Nanobody design against a bacterial nucleotidyltransferase domain-containing protein

The starting design is a 116-residue nanobody (VHH) that sits with all three CDRs against a bacterial nucleotidyltransferase domain-containing protein. Every structure and effect described here comes from computational prediction, and none is measured. Residues are numbered sequentially along each chain, without an antibody numbering scheme.

Target: MTHRAPRESDRGSGPSATVGDPLVAEAVRCLVDALRPEQIYLFGSRGRGDSREDSDYDFMVVVPDSDLPPHRRAQLAHLALRDVRLAADILVWTRQEFDRFLPVVGSLAATILREGRLLYAA

Starting binder: QVQLVESGGGLVQPGGRLRLSCAASGFTFRLYYMQWYRQSPGTERELVAAIAFSGIGTDYGDSVKGRFTISRDNAKTTVYLEMNSLKPEDTATYYCSARGARNLFWGRGTQVTVSS

Predicted starting complex, target first:
């Protein structure tokens, strides 16, 4: 294994948003406070590292469970970021939803694990 | 230091059973997608089984489906492979792997030999 093993997990938890981007760090803090997730991933072009400056940030927020439908969870996440100056698309899945699709080749969950970045873990 | 240590391999007759274990340390186990792979000499590693973080969400290679069962115990940081109805073609070195976001760790493997 190389030196670049998962350093974000070495610090336990929190908004160590890795790349030092203060907007991403603030977004993570807001999402954690509002949703109490197990994990937050950055995916899409920003997760791959091939984004343009004006690309949106794609967040996957994985929560332990929820009594809400997915669209309502996403609404709460967008509200949590209302004062963060960052263009974001946010999905909020439960642990079970994410895990069910993780083994499916080509699924969003599988893509996020392959190409995304883990920004937060509880 | 990341470690994945497989155990439970050995020599068994066709139709027999074995249970493999993979003890993990040095990383946050509950954040990793766990897999078993196997490899025979002269072949590429092939997926045997996989299990998502919570234990919900599993996958199996076509040749082992119905005969093998993967499970995990996050409290003991261990993943298991229960192998039933073993066949000579199951003979291989079995490797545990842990996949996180942009991370992949491998164990050293344990030998399973199915022979008369």
């Amino acid at each position: 294994m190389t030196h670049r093993a998962p350093r974000e997990s070495d610090r336990g938890s929190g908004p160590s948003a890795t790349v030092g981007d203060p907007l991403v760090a603030e977004a993570v803090r807001c999402l954690v406070d509002a949703l109490r997730p197990e994990q937050i991933y950055l995916f899409g072009s920003r997760g791959r590292g091939d984004s343009r400056e004006d690309s949106d940030y794609d967040f996957m927020v994985v929560v332990p469970d929820s009594d809400l439908p997915p669209h309502r969870r996403a609404q709460l996440a967008h509200l949590a970021l209302r004062d963060v100056r960052l263009a974001a698309d946010i999905l909020v899945w439960t642990r079970q939803e994410f895990d069910r699709f993780l083994p499916v080749v080509g699924s969003l969950a599988a893509t996020i694990l392959r190409e995304g970045r883990l920004l937060y873990a509880a | 230091q990341v470690q994945l240590v497989e155990s439970g391999g050995g020599l068994v007759q066709p139709g027999g059973r074995l249970r493999l274990s993979c003890a993990a340390s040095g990383f946050t186990f509950r954040l990793y997608y766990m897999q078993w792979y196997r490899q025979s000499p002269g072949t590429e590693r092939e997926l045997v089984a996989a299990i998502a973080f919570s234990g919900i969400g599993t996958d199996y290679g076509d040749s082992v489906k119905g005969r093998f069962t993967i499970s995990r115990d996050n409290a003991k940081t261990t993943v298991y492979l229960e192998m039933n109805s073993l066949k000579p073609e199951d003979t291989a070195t079995y490797y545990c792997s842990a996949r996180g976001a942009r991370n992949l760790f491998w164990g050293r493997g344990t030998q399973v030999t199915v022979s008369s």

In CDR1, R30 hydrogen-bonds to the backbone of target A122, L31 rests on target Q39 and A121, and Y33 covers target L102 and L113. In CDR2, A52, F53, S54 and I56 line the target helix carrying R95, Q96, F98, D99 and L102, with hydrogen bonds from F53 and S54 to D99. In CDR3, R99 meets target L113, A101 target Y41, and F105 target P6, while R102 hydrogen-bonds to the backbone of target G47, L113, E115 and G116. Each step alters the incumbent, the best design so far.

Step 1. T28->V/L31->F changes CDR1, where T28 has no lasting target contact and L31 rests on target Q39 and A121. The predicted verdict is a gain, and both substitutions carry forward in the new incumbent. F31 keeps the leucine's partners and adds target E38, while V28 stays off the target. The broader ring plausibly covers these strand residues better, though its effect is not tested alone.

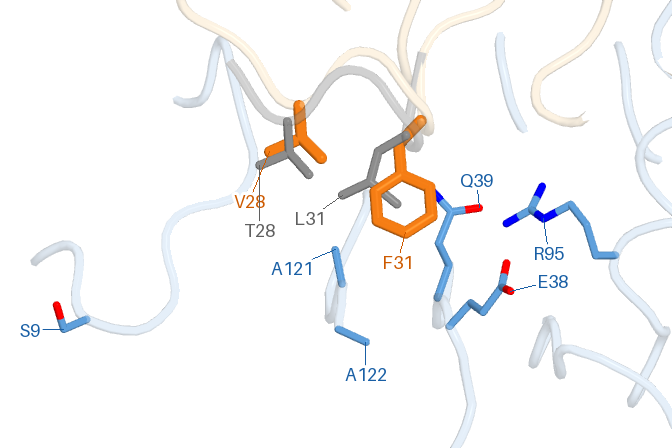
L31->F/T28->V near target E38, Q39 and A121, with old side chains gray, new ones orange and target residues blue. Here and below, any dashes link polar atoms that lie close in one sampled model; the description keeps to bonds found in a majority of the models.

Step 2. A52->R/F53->Y alters CDR2, where A52 sits against target D99 and L102, and F53 against target R95 and L102. The pair is predicted to destabilize the complex severely. No reliable pose emerges. Arginine could in principle pair with target D99, but may be too long for an alanine's space, and the tyrosine hydroxyl may be awkward to bury.

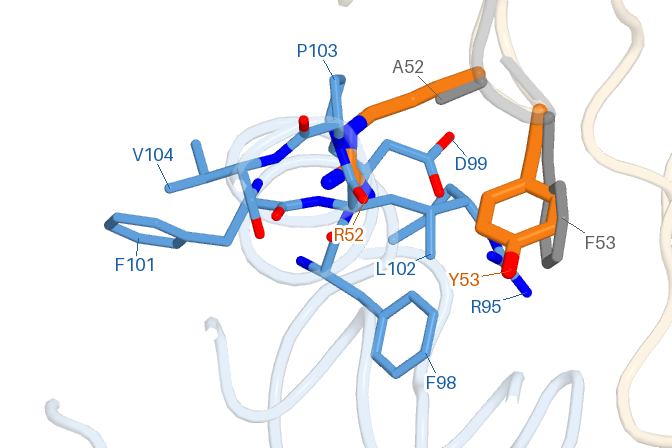
A52->R/F53->Y laid onto the incumbent's pose, near target R95, F98, D99 and L102.

Step 3. R102->W/N103->Y puts aromatics in CDR3. R102 makes its backbone-directed hydrogen bonds and lies against target R117 despite their like charge; N103 has no steady partner. Predicted affinity falls far below the incumbent's, and the binder cannot be placed with confidence. Tryptophan cannot donate several hydrogen bonds as arginine does, which probably outweighs any relief from charge repulsion.

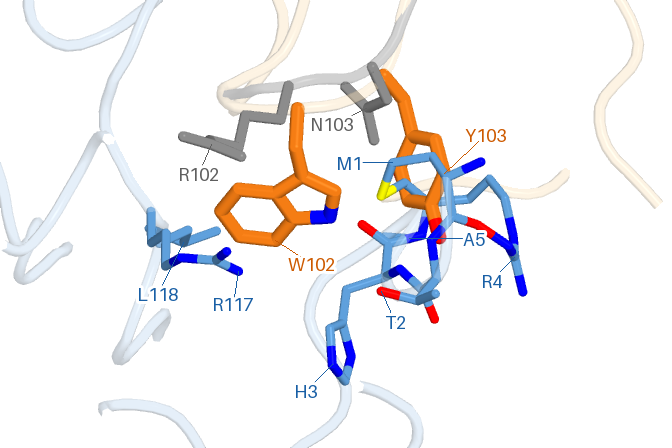
R102->W/N103->Y laid onto the incumbent's pose, with target M1 to A5, R117 and L118.

Step 4. Y33->K/G57->D introduces two charges. In the incumbent, Y33 lies across target L102, P103 and L113, and G57 grazes target D99 and P103. This is likely a major setback, and the binding mode becomes uncertain. Lysine would bring charge to a nonpolar patch, and aspartate would sit near the acidic target D99, so either could be responsible.

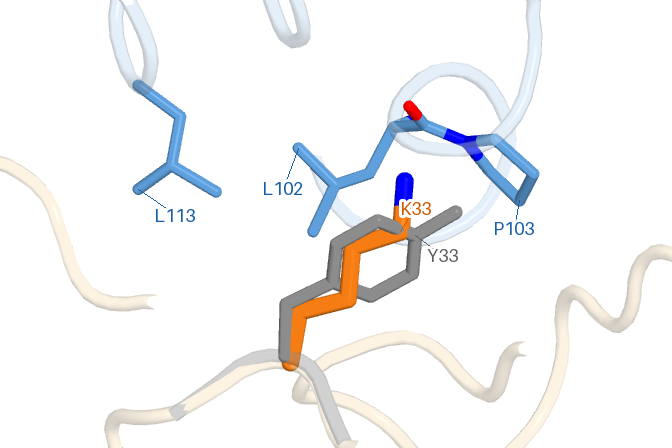
Y33->K laid onto the incumbent's pose, beside target L102, P103 and L113.

Step 5. F53->N/D59->V replaces the ring against target R95 and L102 and an aspartate that just reaches target P103. If the binder takes on this pair, its engagement will likely be badly impaired. The prediction yields no dependable pose. Small, polar asparagine offers little to target L102 or the aliphatic stem of R95, which makes it the more obvious suspect.

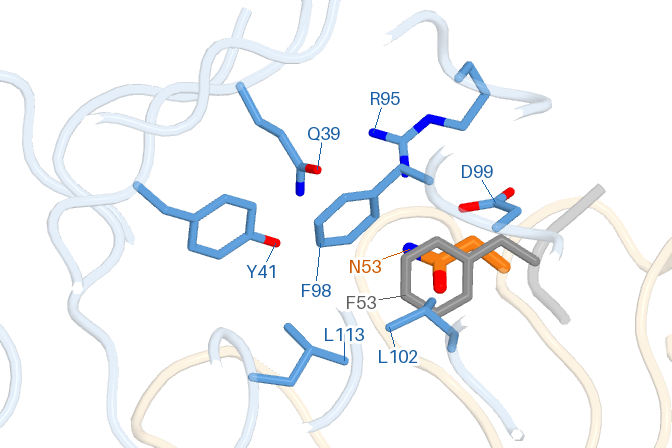
F53->N with target R95, F98, D99 and L102.

Step 6. R30->L/F53->R swaps out the hydrogen-bond partner of target A122 and, again, the ring against target R95 and L102. With these substitutions, predicted binding goes sharply down, and no convincing complex forms. Leucine has no side-chain donor, and R53 would bring positive charge toward target R95. The two possible costs cannot be separated.

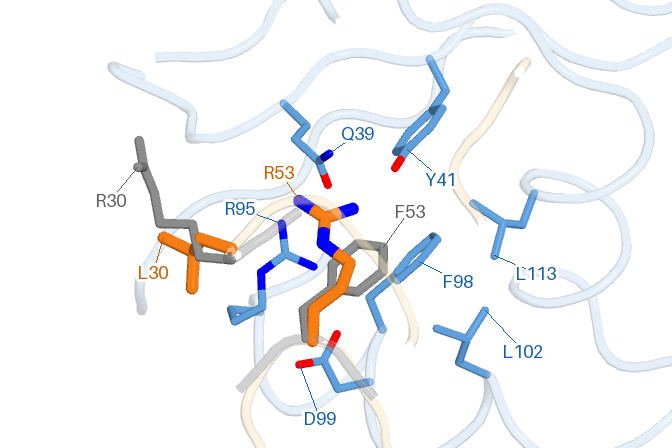
R30->L/F53->R laid onto the incumbent's pose, near target R95, F98, D99 and L102.

Step 7. I56->A/D59->E shortens the CDR2 residue touching target Q96 and lengthens the one skimming target P103. The computed verdict is a loss. The pose shifts, although A56 still meets target Q96 and E59 brushes target P103 and V105. Alanine presumably buries less surface than isoleucine, and the longer acid finds no firm partner to compensate.

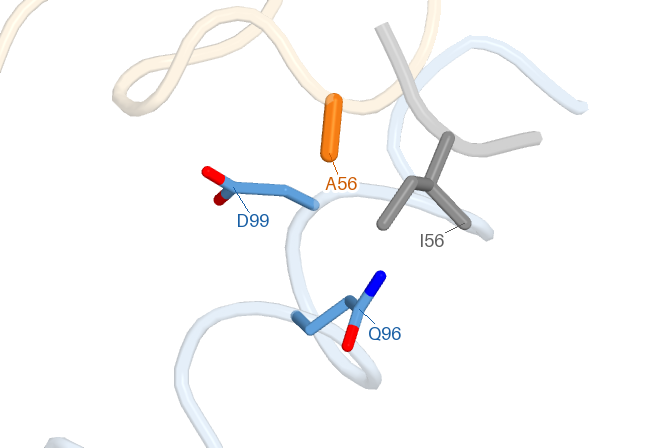
I56->A beside target Q96 and D99.

Step 8. R99->Q/G100->E changes two CDR3 residues at target L113, which R99 lies against and G100 only grazes. The modelled complex is strongly destabilized, with no trustworthy pose. Glutamine has a shorter nonpolar stem than arginine, while glutamate adds bulk and charge near a leucine and may restrict a loop shape that glycine permits.

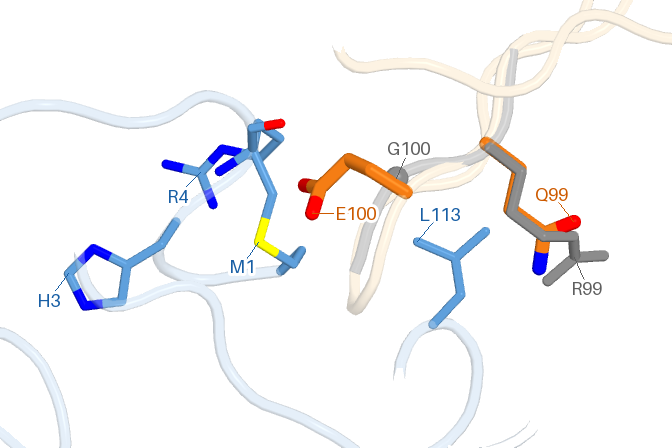
R99->Q/G100->E laid onto the incumbent's pose, with target M1, H3, R4 and L113.

Step 9. Y33->L/F53->L makes two aromatics aliphatic. Y33 covers target L102, P103 and L113, and F53 meets target R95 and L102. Relative to the incumbent, expected affinity decreases steeply. In a shifted pose, L33 keeps the tyrosine's partners and binder A52 picks up target P103, but L53 retains only target L102. Hydrophobicity alone appears insufficient, and the reach or flat shape of one or both rings probably matters.

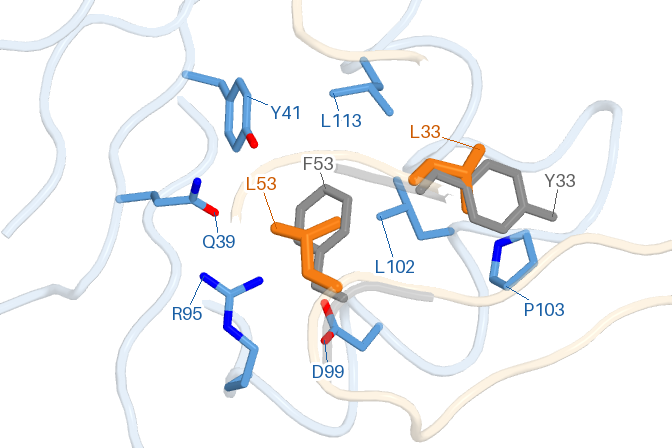
Y33->L/F53->L with target R95, L102, P103 and L113.

Step 10. S54->T/G100->E adds a methyl group to a serine that touches target R95 and hydrogen-bonds to target D99 through both backbone and side chain. It also replaces the glycine by target L113. This is likely a serious setback, and the binder finds no clear placement. Threonine might crowd those hydrogen bonds, but G100->E is shared with step 8 and could account for the result by itself.

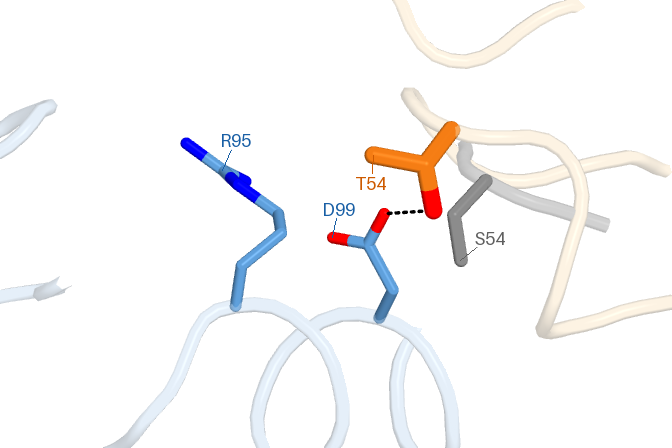
S54->T beside target R95 and D99.

Step 11. G100->M/N103->W enlarges the glycine that skims target L113 and the asparagine with no steady partner, both in CDR3. Engagement will likely be much weaker, and the pose is unresolved. Uncharged methionine fares poorly here, as glutamate does earlier, suggesting that position 100 needs glycine's small size or flexibility. Each of those variants has a second substitution, however.

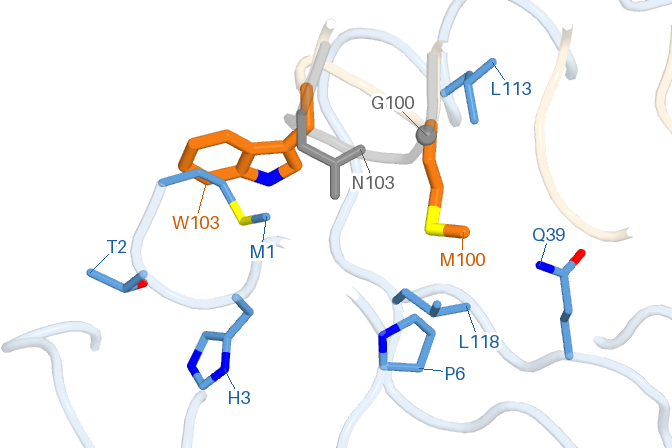
G100->M/N103->W laid onto the incumbent's pose, with target H3, P6, L113 and L118.

Step 12. R102->Y/N103->E replaces the arginine bonded to the target backbone at G47, L113, E115 and G116, along with its unengaged neighbor. Predicted binding drops a long way, leaving no credible pose. Glutamate might seem suited to the region around target R117, but a tyrosine hydroxyl probably cannot stand in for arginine's several donors.

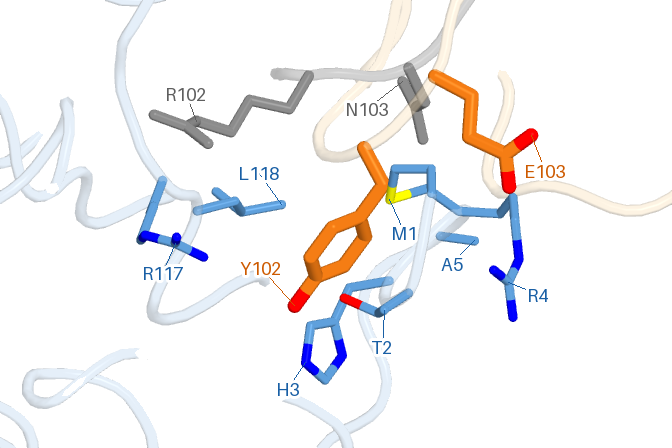
R102->Y/N103->E laid onto the incumbent's pose, with target M1 to A5, R117 and L118.

Step 13. A52->W/N103->R enlarges the alanine against target D99 and L102 and charges the asparagine, which lacks a regular contact. The predicted verdict is a heavy loss, without a well-defined complex. As in step 2, a large residue at position 52 accompanies the loss, consistent with there being little room against the target helix.

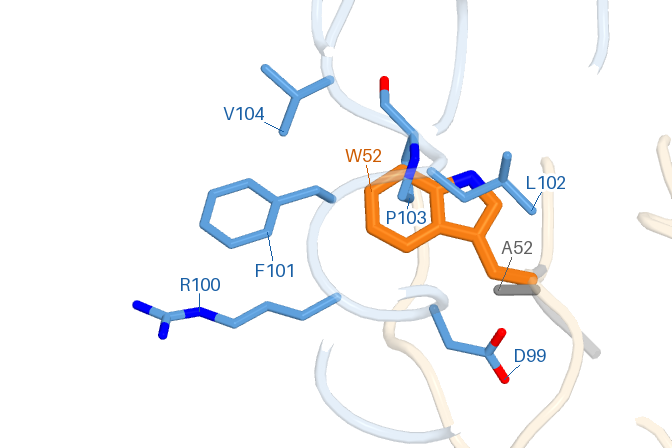
A52->W laid onto the incumbent's pose, near target D99, L102 and P103.

Step 14. R102->Y/F105->S again removes the hydrogen-bonding arginine beside target R117, this time with a phenylalanine that has no steady target contact in the incumbent. The pair is expected to destabilize the complex greatly, and the binder's position is uncertain. Steps 3, 12 and 14 all lose R102 with different companion substitutions, so its hydrogen bonds are the likeliest common cause.

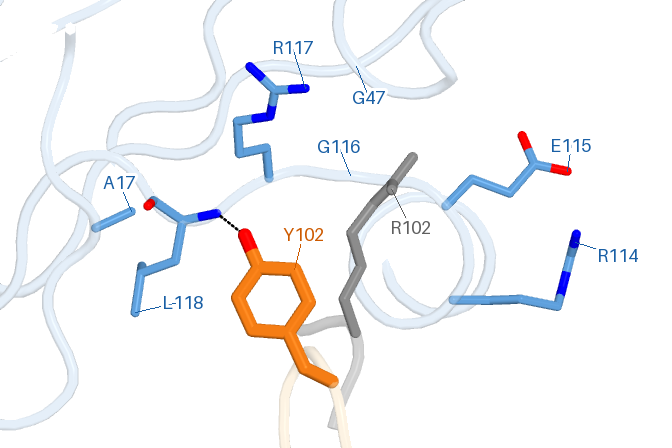
R102->Y with target G47, E115, G116 and R117.

Step 15. F27->W/R30->Y alters CDR1, where F27 makes no persistent target contact and R30 bonds to the backbone of target A122. Modelled affinity decreases markedly from the incumbent's, and no pose is reliable. Losing the arginine's bond may matter, as in step 6. Position 27 also commonly supports the CDR1 fold, which tryptophan could disturb.

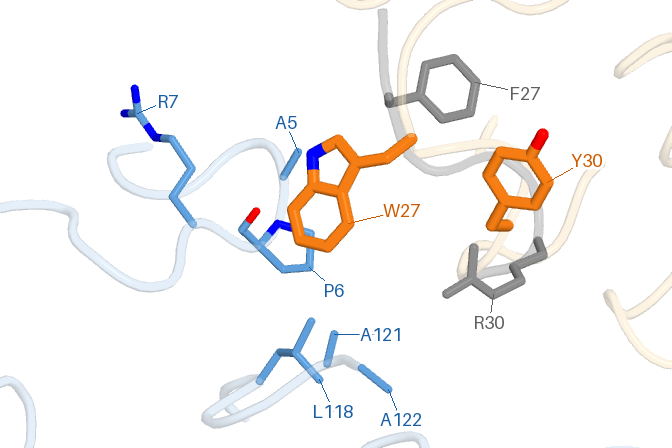
F27->W/R30->Y laid onto the incumbent's pose, near target P6, R7, A121 and A122.

Step 16. D59->M/N103->V makes two polar residues nonpolar: D59 at the fringe of target P103, and N103 with no steady partner. This is likely an improvement, and both substitutions carry forward in the new incumbent. M59 now rests against target P103, while V103 stays unengaged. Elsewhere, binder A101 gains target R117 and Y33 gives up target P103. Methionine's flexible, nonpolar chain plausibly suits the proline ring better than an acid, though V103 could contribute by shaping CDR3.

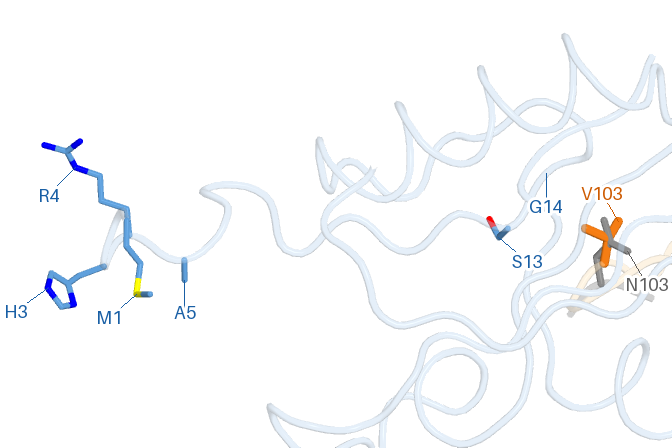
N103->V with target M1, H3, R4, A5, S13 and G14.

Step 17. I56->F/T58->L enlarges two CDR2 residues, I56 against target Q96 and T58 in slight contact with target P103. The binder's engagement will likely be severely impaired. F56 and L58 keep the same partners, while binder R102 still touches target G116 but loses its hydrogen bond to it. These modest contact changes do not explain so large a drop.

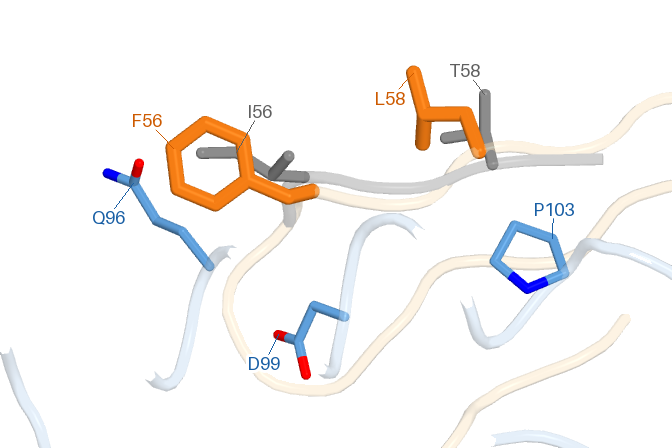
I56->F/T58->L with target Q96, D99 and P103.

Step 18. F53->I/T58->Q replaces the threonine grazing target P103 and a ring that, in this incumbent, meets target R95, F98, D99 and L102. The backbone of F53 also bonds to target D99. Computed binding goes far down, and the prediction does not settle on a pose. Branched isoleucine probably cannot fill the ring's place, although position 58 also changes in step 17 and may share the blame.

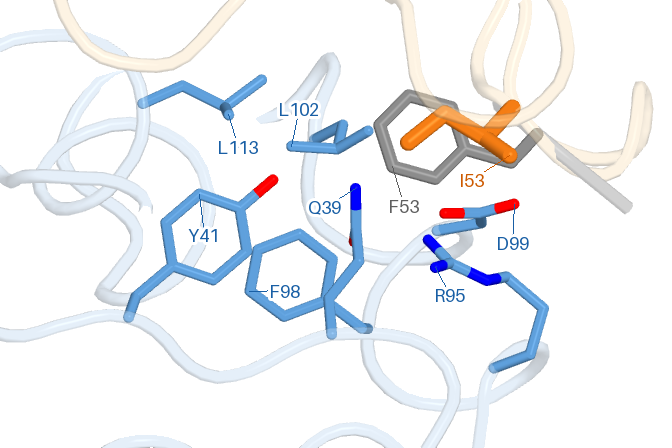
F53->I with target R95, F98, D99 and L102.

Step 19. Y33->L/F53->L repeats step 9 on the current incumbent, where Y33 covers target L102 and L113, and F53 spans target R95, F98, D99 and L102. The predicted verdict is again a large loss. The pose shifts, and L53 keeps only its backbone hydrogen bond to target D99. L33 holds the tyrosine's partners and, like binder A52, gains target P103, but binder A101 and R102 no longer rest against target R117. Smaller side chains seem to reseat the binder, with consequences as far away as CDR3.

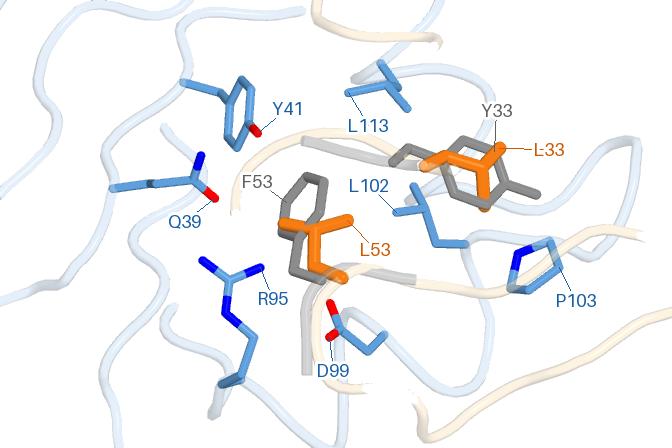
Y33->L/F53->L with target R95, D99, L102, P103 and L113.

The best design overall is the one from step 16, carrying T28->V/L31->F/D59->M/N103->V. It is predicted to bind far better than the starting design, and its interface is modelled with confidence.

Final binder: QVQLVESGGGLVQPGGRLRLSCAASGFVFRFYYMQWYRQSPGTERELVAAIAFSGIGTMYGDSVKGRFTISRDNAKTTVYLEMNSLKPEDTATYYCSARGARVLFWGRGTQVTVSS

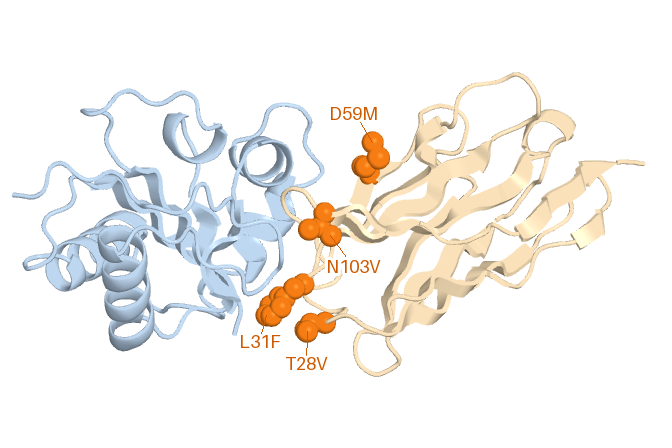
The whole final complex, with the target pale blue, the binder pale orange and side chains that differ from the start as orange spheres.

The predictions favor a binder that holds the target's R95 to L102 helix with a small residue at 52, phenylalanine at 53 and serine at 54 to hydrogen-bond with target D99. They also favor Y33 over target L102 and L113, and I56 against target Q96. In CDR3, they favor R99 and a compact G100 by target L113, and arginine at 102 bonding to the backbone of target G47, E115 and G116, even with target R117 close by. R30 is worth keeping, although its bond to target A122 is not among the final design's contacts.

The predicted gains come with more nonpolar coverage at the edges: phenylalanine at 31 over target E38, Q39 and A121, and methionine at 59 against target P103. The predictions argue against bulk at binder 52 or 100, charge at 33, aromatics at 102, and any of the tested replacements for F53. Because every substitution is tested in a pair, these preferences are inferences, best supported where different pairs agree, as at 53 and 102.